# Stepwise substitutions in a minibinder against ribonuclease P protein

The target was the ribonuclease P protein component from Ferruginibacter.

Target sequence: MLISKTKYQLQKNDKLKSRKAIDSLFTKGKSFTNFPIRVTWAITENDIGLKAGFTASSKNFKKATDRNRIKRLMREAYRLQKNELQAQALEQNKSINVFFIFTGKEVPKYNLVFDKMSVVLKQIKKLCDEKLNT

Starting binder sequence: QPEYHFSFDFEGFPGPFTAESMIEFFDKMVKILKENGDGEDLDEEFFKELKKDFEEELEEFLKEQ

All structures and binding effects described here were computed, and none was measured.

## Helix surfaces and loops

In step 1, N36->W was predicted to make the binder looser than its parent, the starting design. N36, in the binder's first helix, had packed against target K30 and S31. The variant had no reliable pose, so its contacts were unknown, but an indole ring may have been too bulky for this polar site.

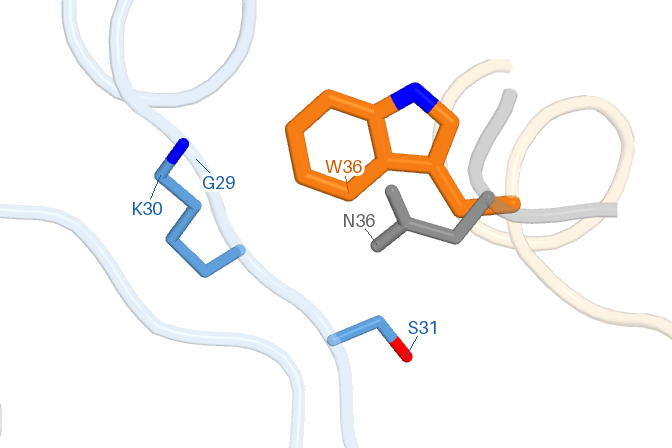
N36->W is shown near target G29, K30 and S31, with the old side chain gray, the new one orange and target residues blue. Throughout, dashed lines are the polar contacts of just the one model drawn; the text goes by what most predictions agree on, which may be fewer bonds.

With S7->P in place, the binder of step 2 underperformed the parent in the prediction. The loop serine had rested on target K71, and the variant could not be placed with confidence. Proline lacks an amide hydrogen and restricts the backbone, which may have hindered this loop's fit.

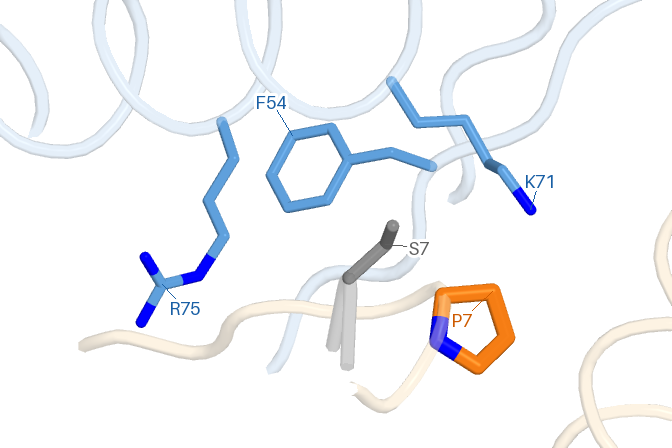
S7->P is laid onto the parent's pose near target F54, K71 and R75.

Predicted binding fell after D53->L in step 3. The aspartate, in the second helix, had made no stable contact, and the variant's pose was uncertain. The substitution removed a negative charge that might have suited this basic target, but no contact explained the result.

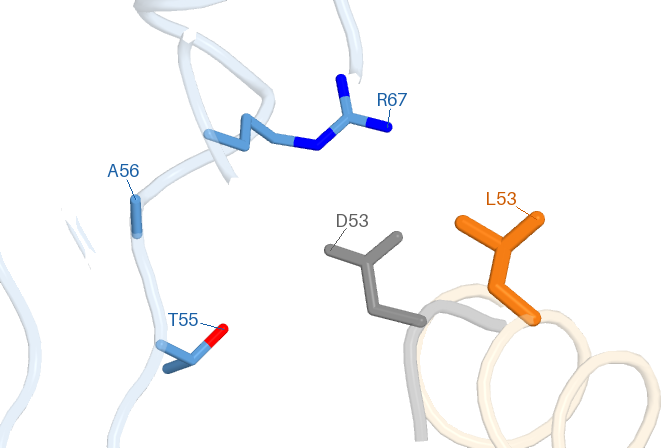
D53->L is overlaid on the parent's pose beside target T55, A56 and R67.

In step 4, G12->Q likely loosened binding. The loop glycine had only grazed target L50, and no dependable pose emerged with glutamine. The loop may have needed the backbone angles or close approach that glycine allows.

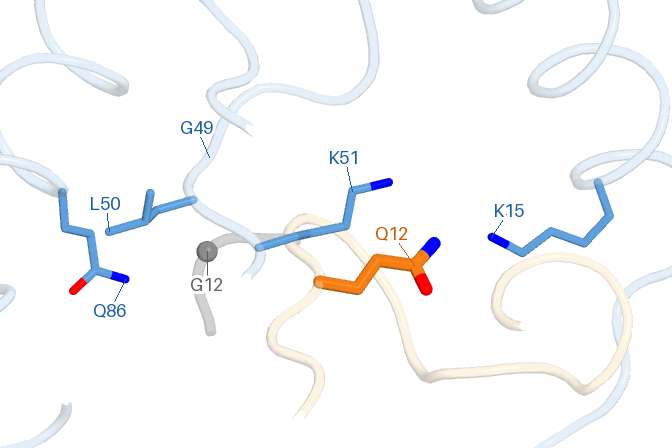
G12->Q is laid onto the parent's pose near target L50, K51 and Q86.

With Q65->M, the binder of step 5 was predicted to fall short of the parent. This C-terminal residue had no lasting contact with the target and the variant's placement was unresolved, leaving no structural explanation.

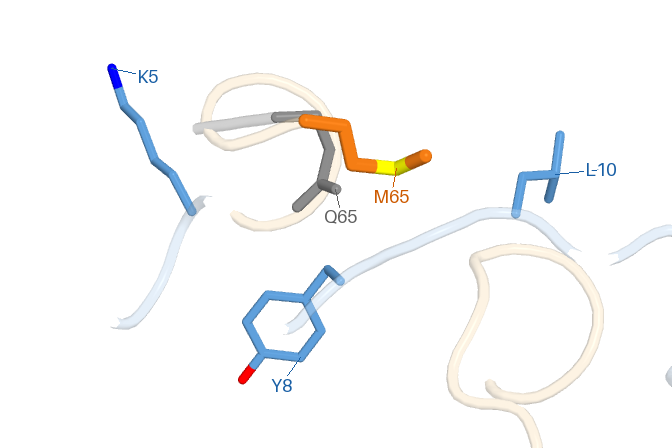
Q65->M is overlaid on the parent's pose near target K5, Y8 and L10.

Computed binding was reduced after E24->G in step 6. E24, in the first helix, had packed against target R19 and formed a salt bridge with it. The variant lacked a trustworthy pose. Glycine removed the charge and tends to destabilize helices, and either effect could have contributed.

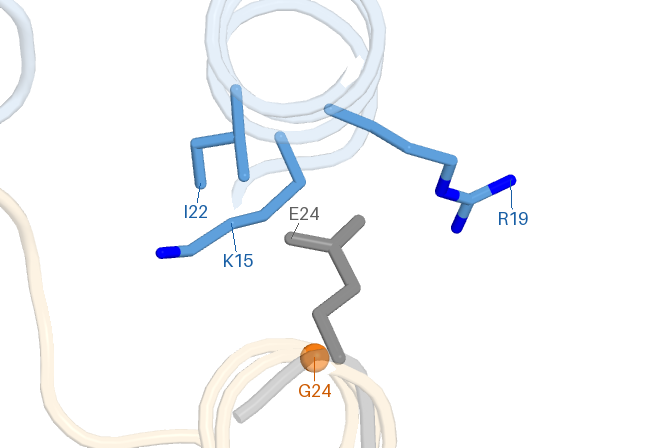
E24->G is laid onto the parent's pose beside target K15, R19 and I22.

## The second helix and the surrounding loops

In step 7, binder K51->R was predicted to give a much tighter binder, which became the parent. Neither lysine nor arginine at this second-helix position touched the target consistently. The pose shifted, and binder N36 lost its packing on target S31. The contacts did not explain so large a gain from a substitution that kept the charge.

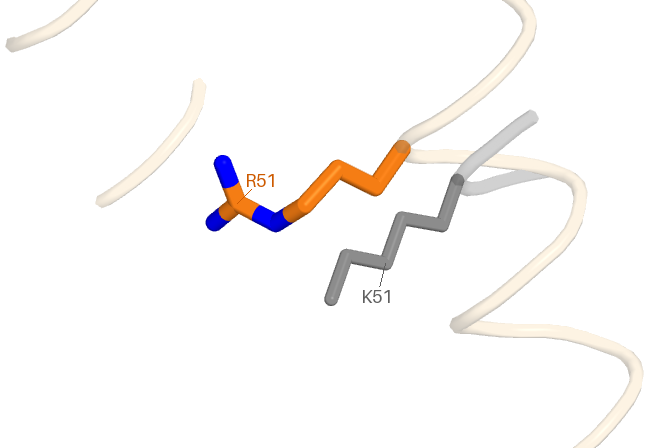
Binder K51->R is shown with no target residue close enough to be drawn.

With F13->L/E24->F/I32->L in place, the binder of step 8 fell far below the parent in the prediction. In that parent, loop residue F13 packed on target D47, E24 no longer had a stable partner, and I32 in the first helix lay against target G29, K30, T40 and A42. The variant could not be placed reliably. Altered branching at position 32 may have spoiled a close fit, but the three effects were inseparable.

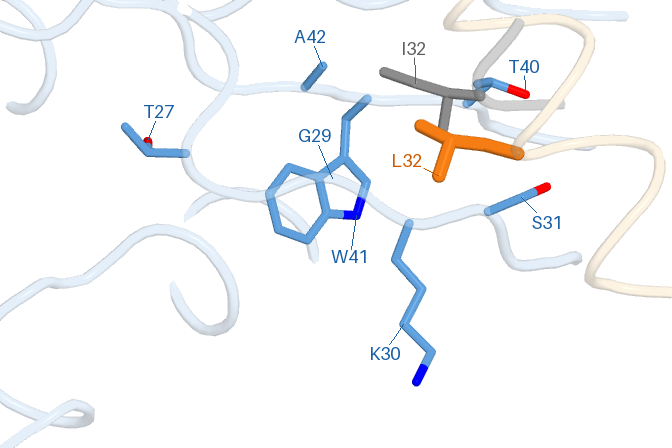
I32->L is shown among target residues including G29, K30, T40 and A42.

Predicted binding improved after F17->L in step 9, and the substitution was carried forward. Neither side chain at this loop position held a target contact, but binder M29 gained packing on target A42. The smaller hydrophobic residue may have acted indirectly, by letting the first helix settle differently.

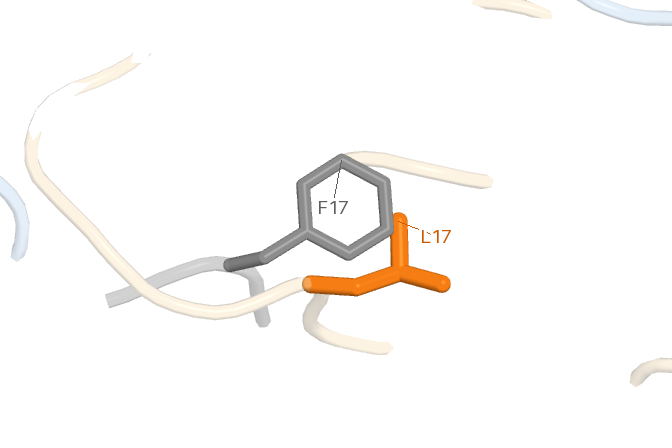
F17->L is shown with no target residue near enough to appear.

In step 10, P2->S/G12->K/D38->E likely made the binder far looser. All three were loop positions: P2 had no steady partner, G12 brushed target Q86, and binder D38 shared a backbone hydrogen bond with target R38. The variant's pose was uncertain. Replacing G12 again accompanied a decline, although either of the other substitutions could have been responsible.

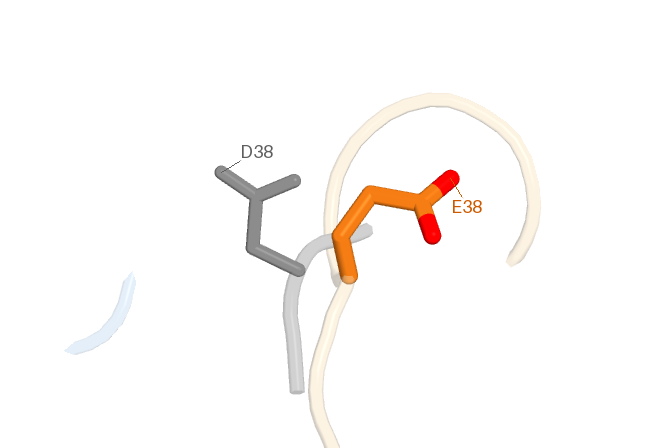
D38->E is laid onto the parent's pose, with no target residue close enough to be drawn.

## Contacts around target F99 and D47

With binder L50->I, the design of step 11 was predicted to underperform the parent by a wide margin. The leucine, in the second helix, had packed on target F99, whereas isoleucine only skimmed T55 and F99. Binder L33 also lost its packing on target R38. Both side chains are hydrophobic and equal in size, so shape probably mattered, or perhaps isoleucine's weaker preference for helices.

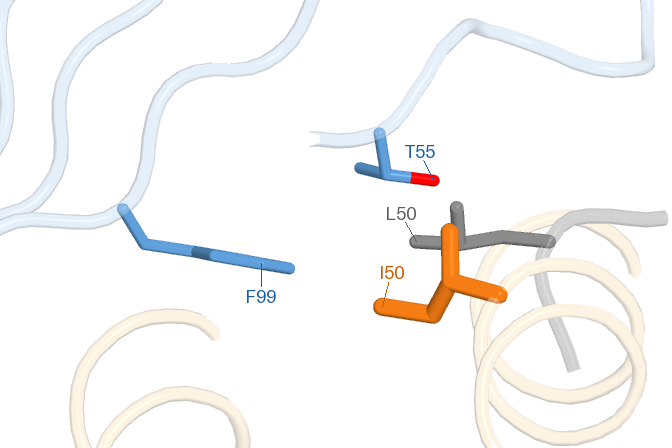
Binder L50->I is shown beside target T55 and F99.

Computed binding dropped sharply after P16->S in step 12. The loop proline had no stable contact, and serine made only glancing ones with target D47 and K51. Binder L33 gained packing on target F99, and binder D38 a salt bridge with target R38. However, binder M29 and I32 lost their packing on target A42 and K30, respectively. Proline's rigidity may have helped to position the first helix.

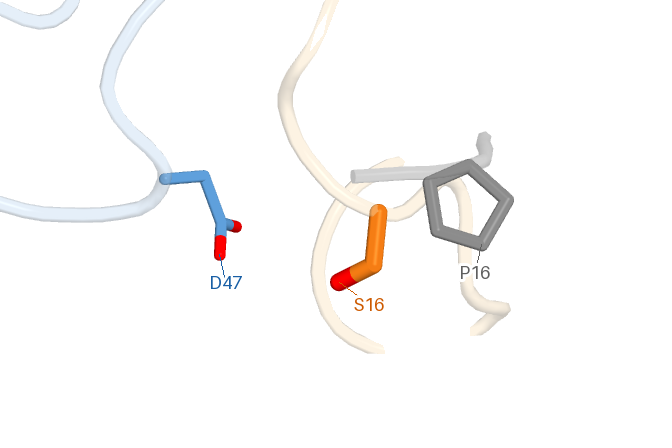
P16->S is shown near target D47, with the parent laid onto the new pose.

In step 13, P14->N/L33->F/G39->A was predicted to loosen binding greatly. Loop residue P14 had no steady partner, and asparagine just reached target D47 and I48. In the first helix, phenylalanine extended the packing of position 33 from target R38 to T40 and I101, while alanine lost the faint R38 contact of loop residue G39.

The pose shifted, bringing binder Y4, F6 and D9 against target K59, S57 and K71, respectively, and separating binder L50 from target F99. Broader contact thus did not ensure a better prediction, and no single substitution could be blamed.

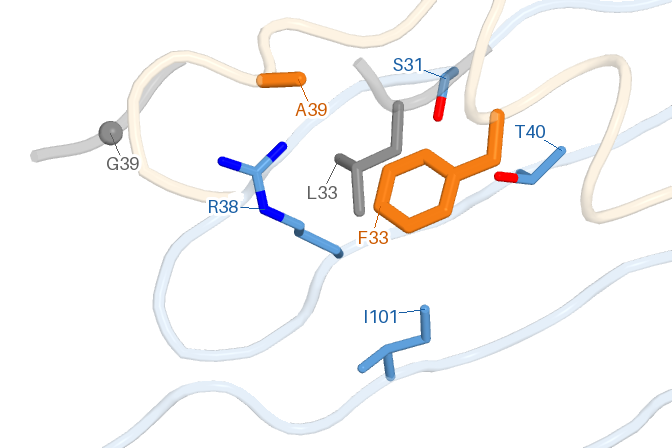
L33->F and G39->A are shown with target S31, R38, T40 and I101.

With binder L50->N in place, the design of step 14 was computed to fare far worse than the parent. No convincing pose remained, and a small polar amide was presumably a poor replacement for leucine against target F99. Together with the isoleucine result, this suggested that both shape and hydrophobicity mattered here.

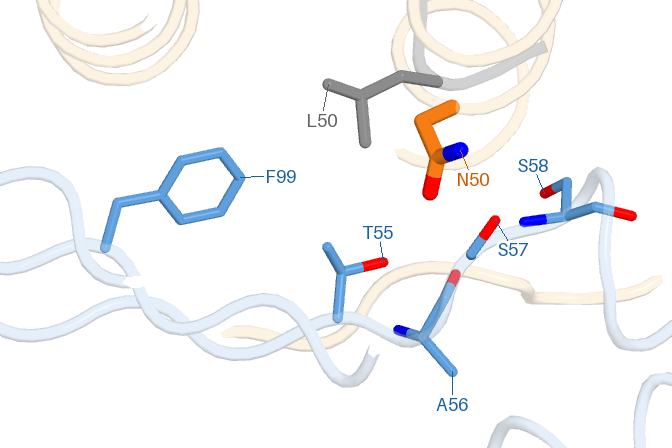
Binder L50->N is overlaid on the parent's pose near target T55, S58 and F99.

## The first helix and the target's sheet

Predicted binding was greatly reduced after F10->V/F25->K/D41->Y in step 15. F10, in the binder's strand, had packed on target K51, and loop residue D41 had formed a salt bridge with target R38. F25, in the first helix, had covered target K51, A52, G53, N97 and F99. The variant had no reliable pose. Burying a lysine in place of that ring was a plausible cause, though it was not tested alone.

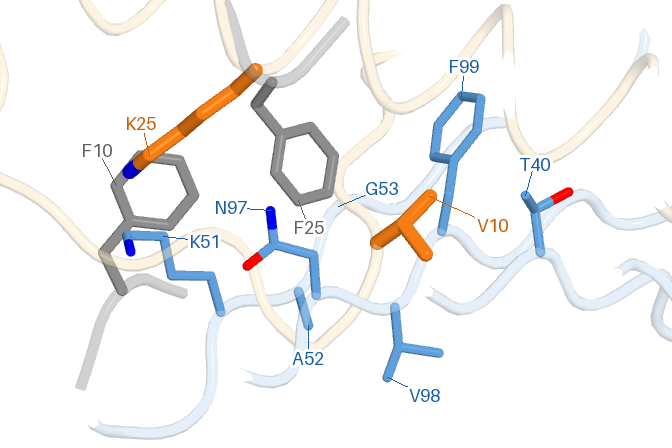
F25->K and F10->V are laid onto the parent's pose near target K51, A52, G53, N97 and F99.

In step 16, K28->L likely made the binder neither tighter nor looser, and the parent was retained. The lysine, in the first helix, had packed on target T44. Leucine packed on target A42 instead, while binder M29 lost its contact with that residue, so the gains and losses may have cancelled.

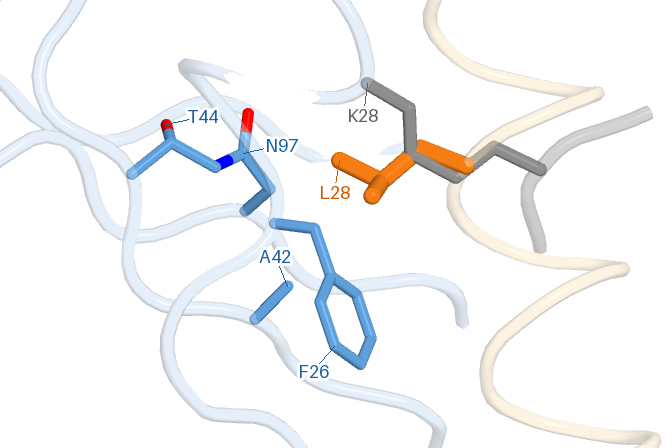
K28->L is shown with target F26, A42, T44 and N97.

With H5->D/P16->E/I32->R, the binder of step 17 trailed far behind the parent in the prediction. Loop residues H5 and P16 had no lasting contacts, whereas I32 had fitted against target G29, K30, T40 and A42. The variant's placement was unresolved. A long, charged arginine probably suited that patch poorly, but replacing P16 had already been costly by itself and might have been so again.

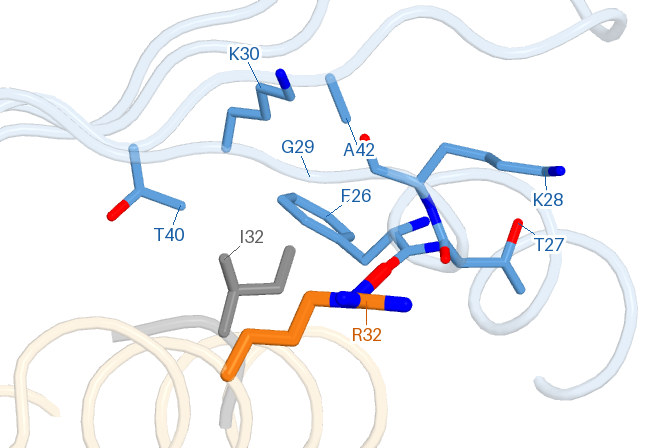
I32->R is shown among target residues including F26, G29, K30, T40 and A42.

Predicted binding improved after K28->L/G37->A/L62->E in step 18, and all three substitutions were kept. Position 28 left target T44 for hydrophobic packing on F26 and A42. The light contact of loop position 37 moved from target S31 to R38, and position 62, in the second helix, had no stable contact before or after.

As the pose shifted, binder D9 gained packing and a salt bridge with target K71, and binder E11 a salt bridge with target R75. Binder M29 lost its packing on target A42, D41 its salt bridge with target R38, and L50 its packing on target F99. Since K28->L alone had been neutral, the gain apparently required at least one of its companions.

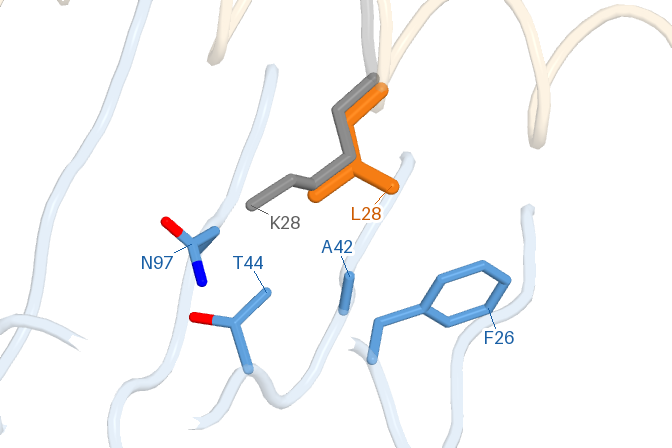
K28->L is shown beside target F26, A42, T44 and N97.

## The interface as a whole

The best design came from step 18 and carried F17->L/K28->L/G37->A/K51->R/L62->E. It was predicted to bind far better than the starting design, with a confidently modelled interface.

Final binder sequence: QPEYHFSFDFEGFPGPLTAESMIEFFDLMVKILKENADGEDLDEEFFKELRKDFEEELEEFEKEQ

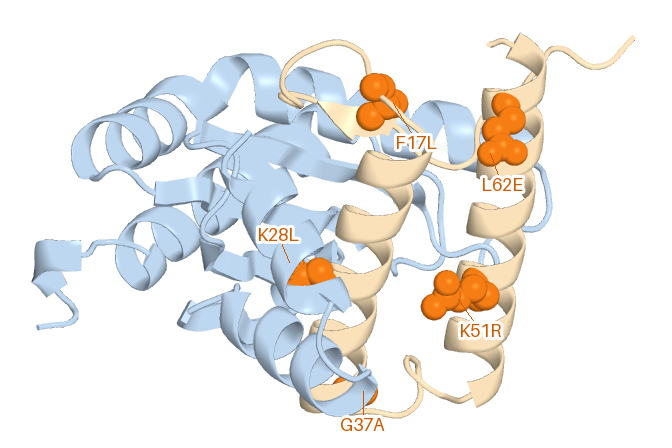
The final complex is shown with the target pale blue, the binder pale orange and side chains that differ from the start as orange spheres.

The predictions favored a short, acidic strand paired with the target's sheet. Binder D9 and E11 made backbone hydrogen bonds with target F54 and A52, while their side chains formed salt bridges, D9 with K71 and R75, and E11 with R75 and R79. Acidic loop residues D38, D41 and D43 similarly met target R38, K105 and K59. These roles were inferred from the models, since none of these residues was substituted alone.

The predictions also favored a hydrophobic face on the first helix, with an aromatic ring at binder position 25 over target A52, G53 and F99, and aliphatic side chains at 28, 29 and 32 against target F26, T40 and A42. Binder F8 and F46 added aromatic packing on target F99 and I101. Away from the contacts, arginine at binder position 51 and leucine at 17 were each preferred, for reasons that remained uncertain.

The predictions disfavored proline at binder position 7, glycine at 24, tryptophan at 36 and leucine at 53, whose aspartate finally hydrogen-bonded to target S58. Variants with charged residues at 25 or 32 also fared poorly, though only in combinations. Binder G12, P16 and L50 were best left intact, even though none made a firm target contact in the final model.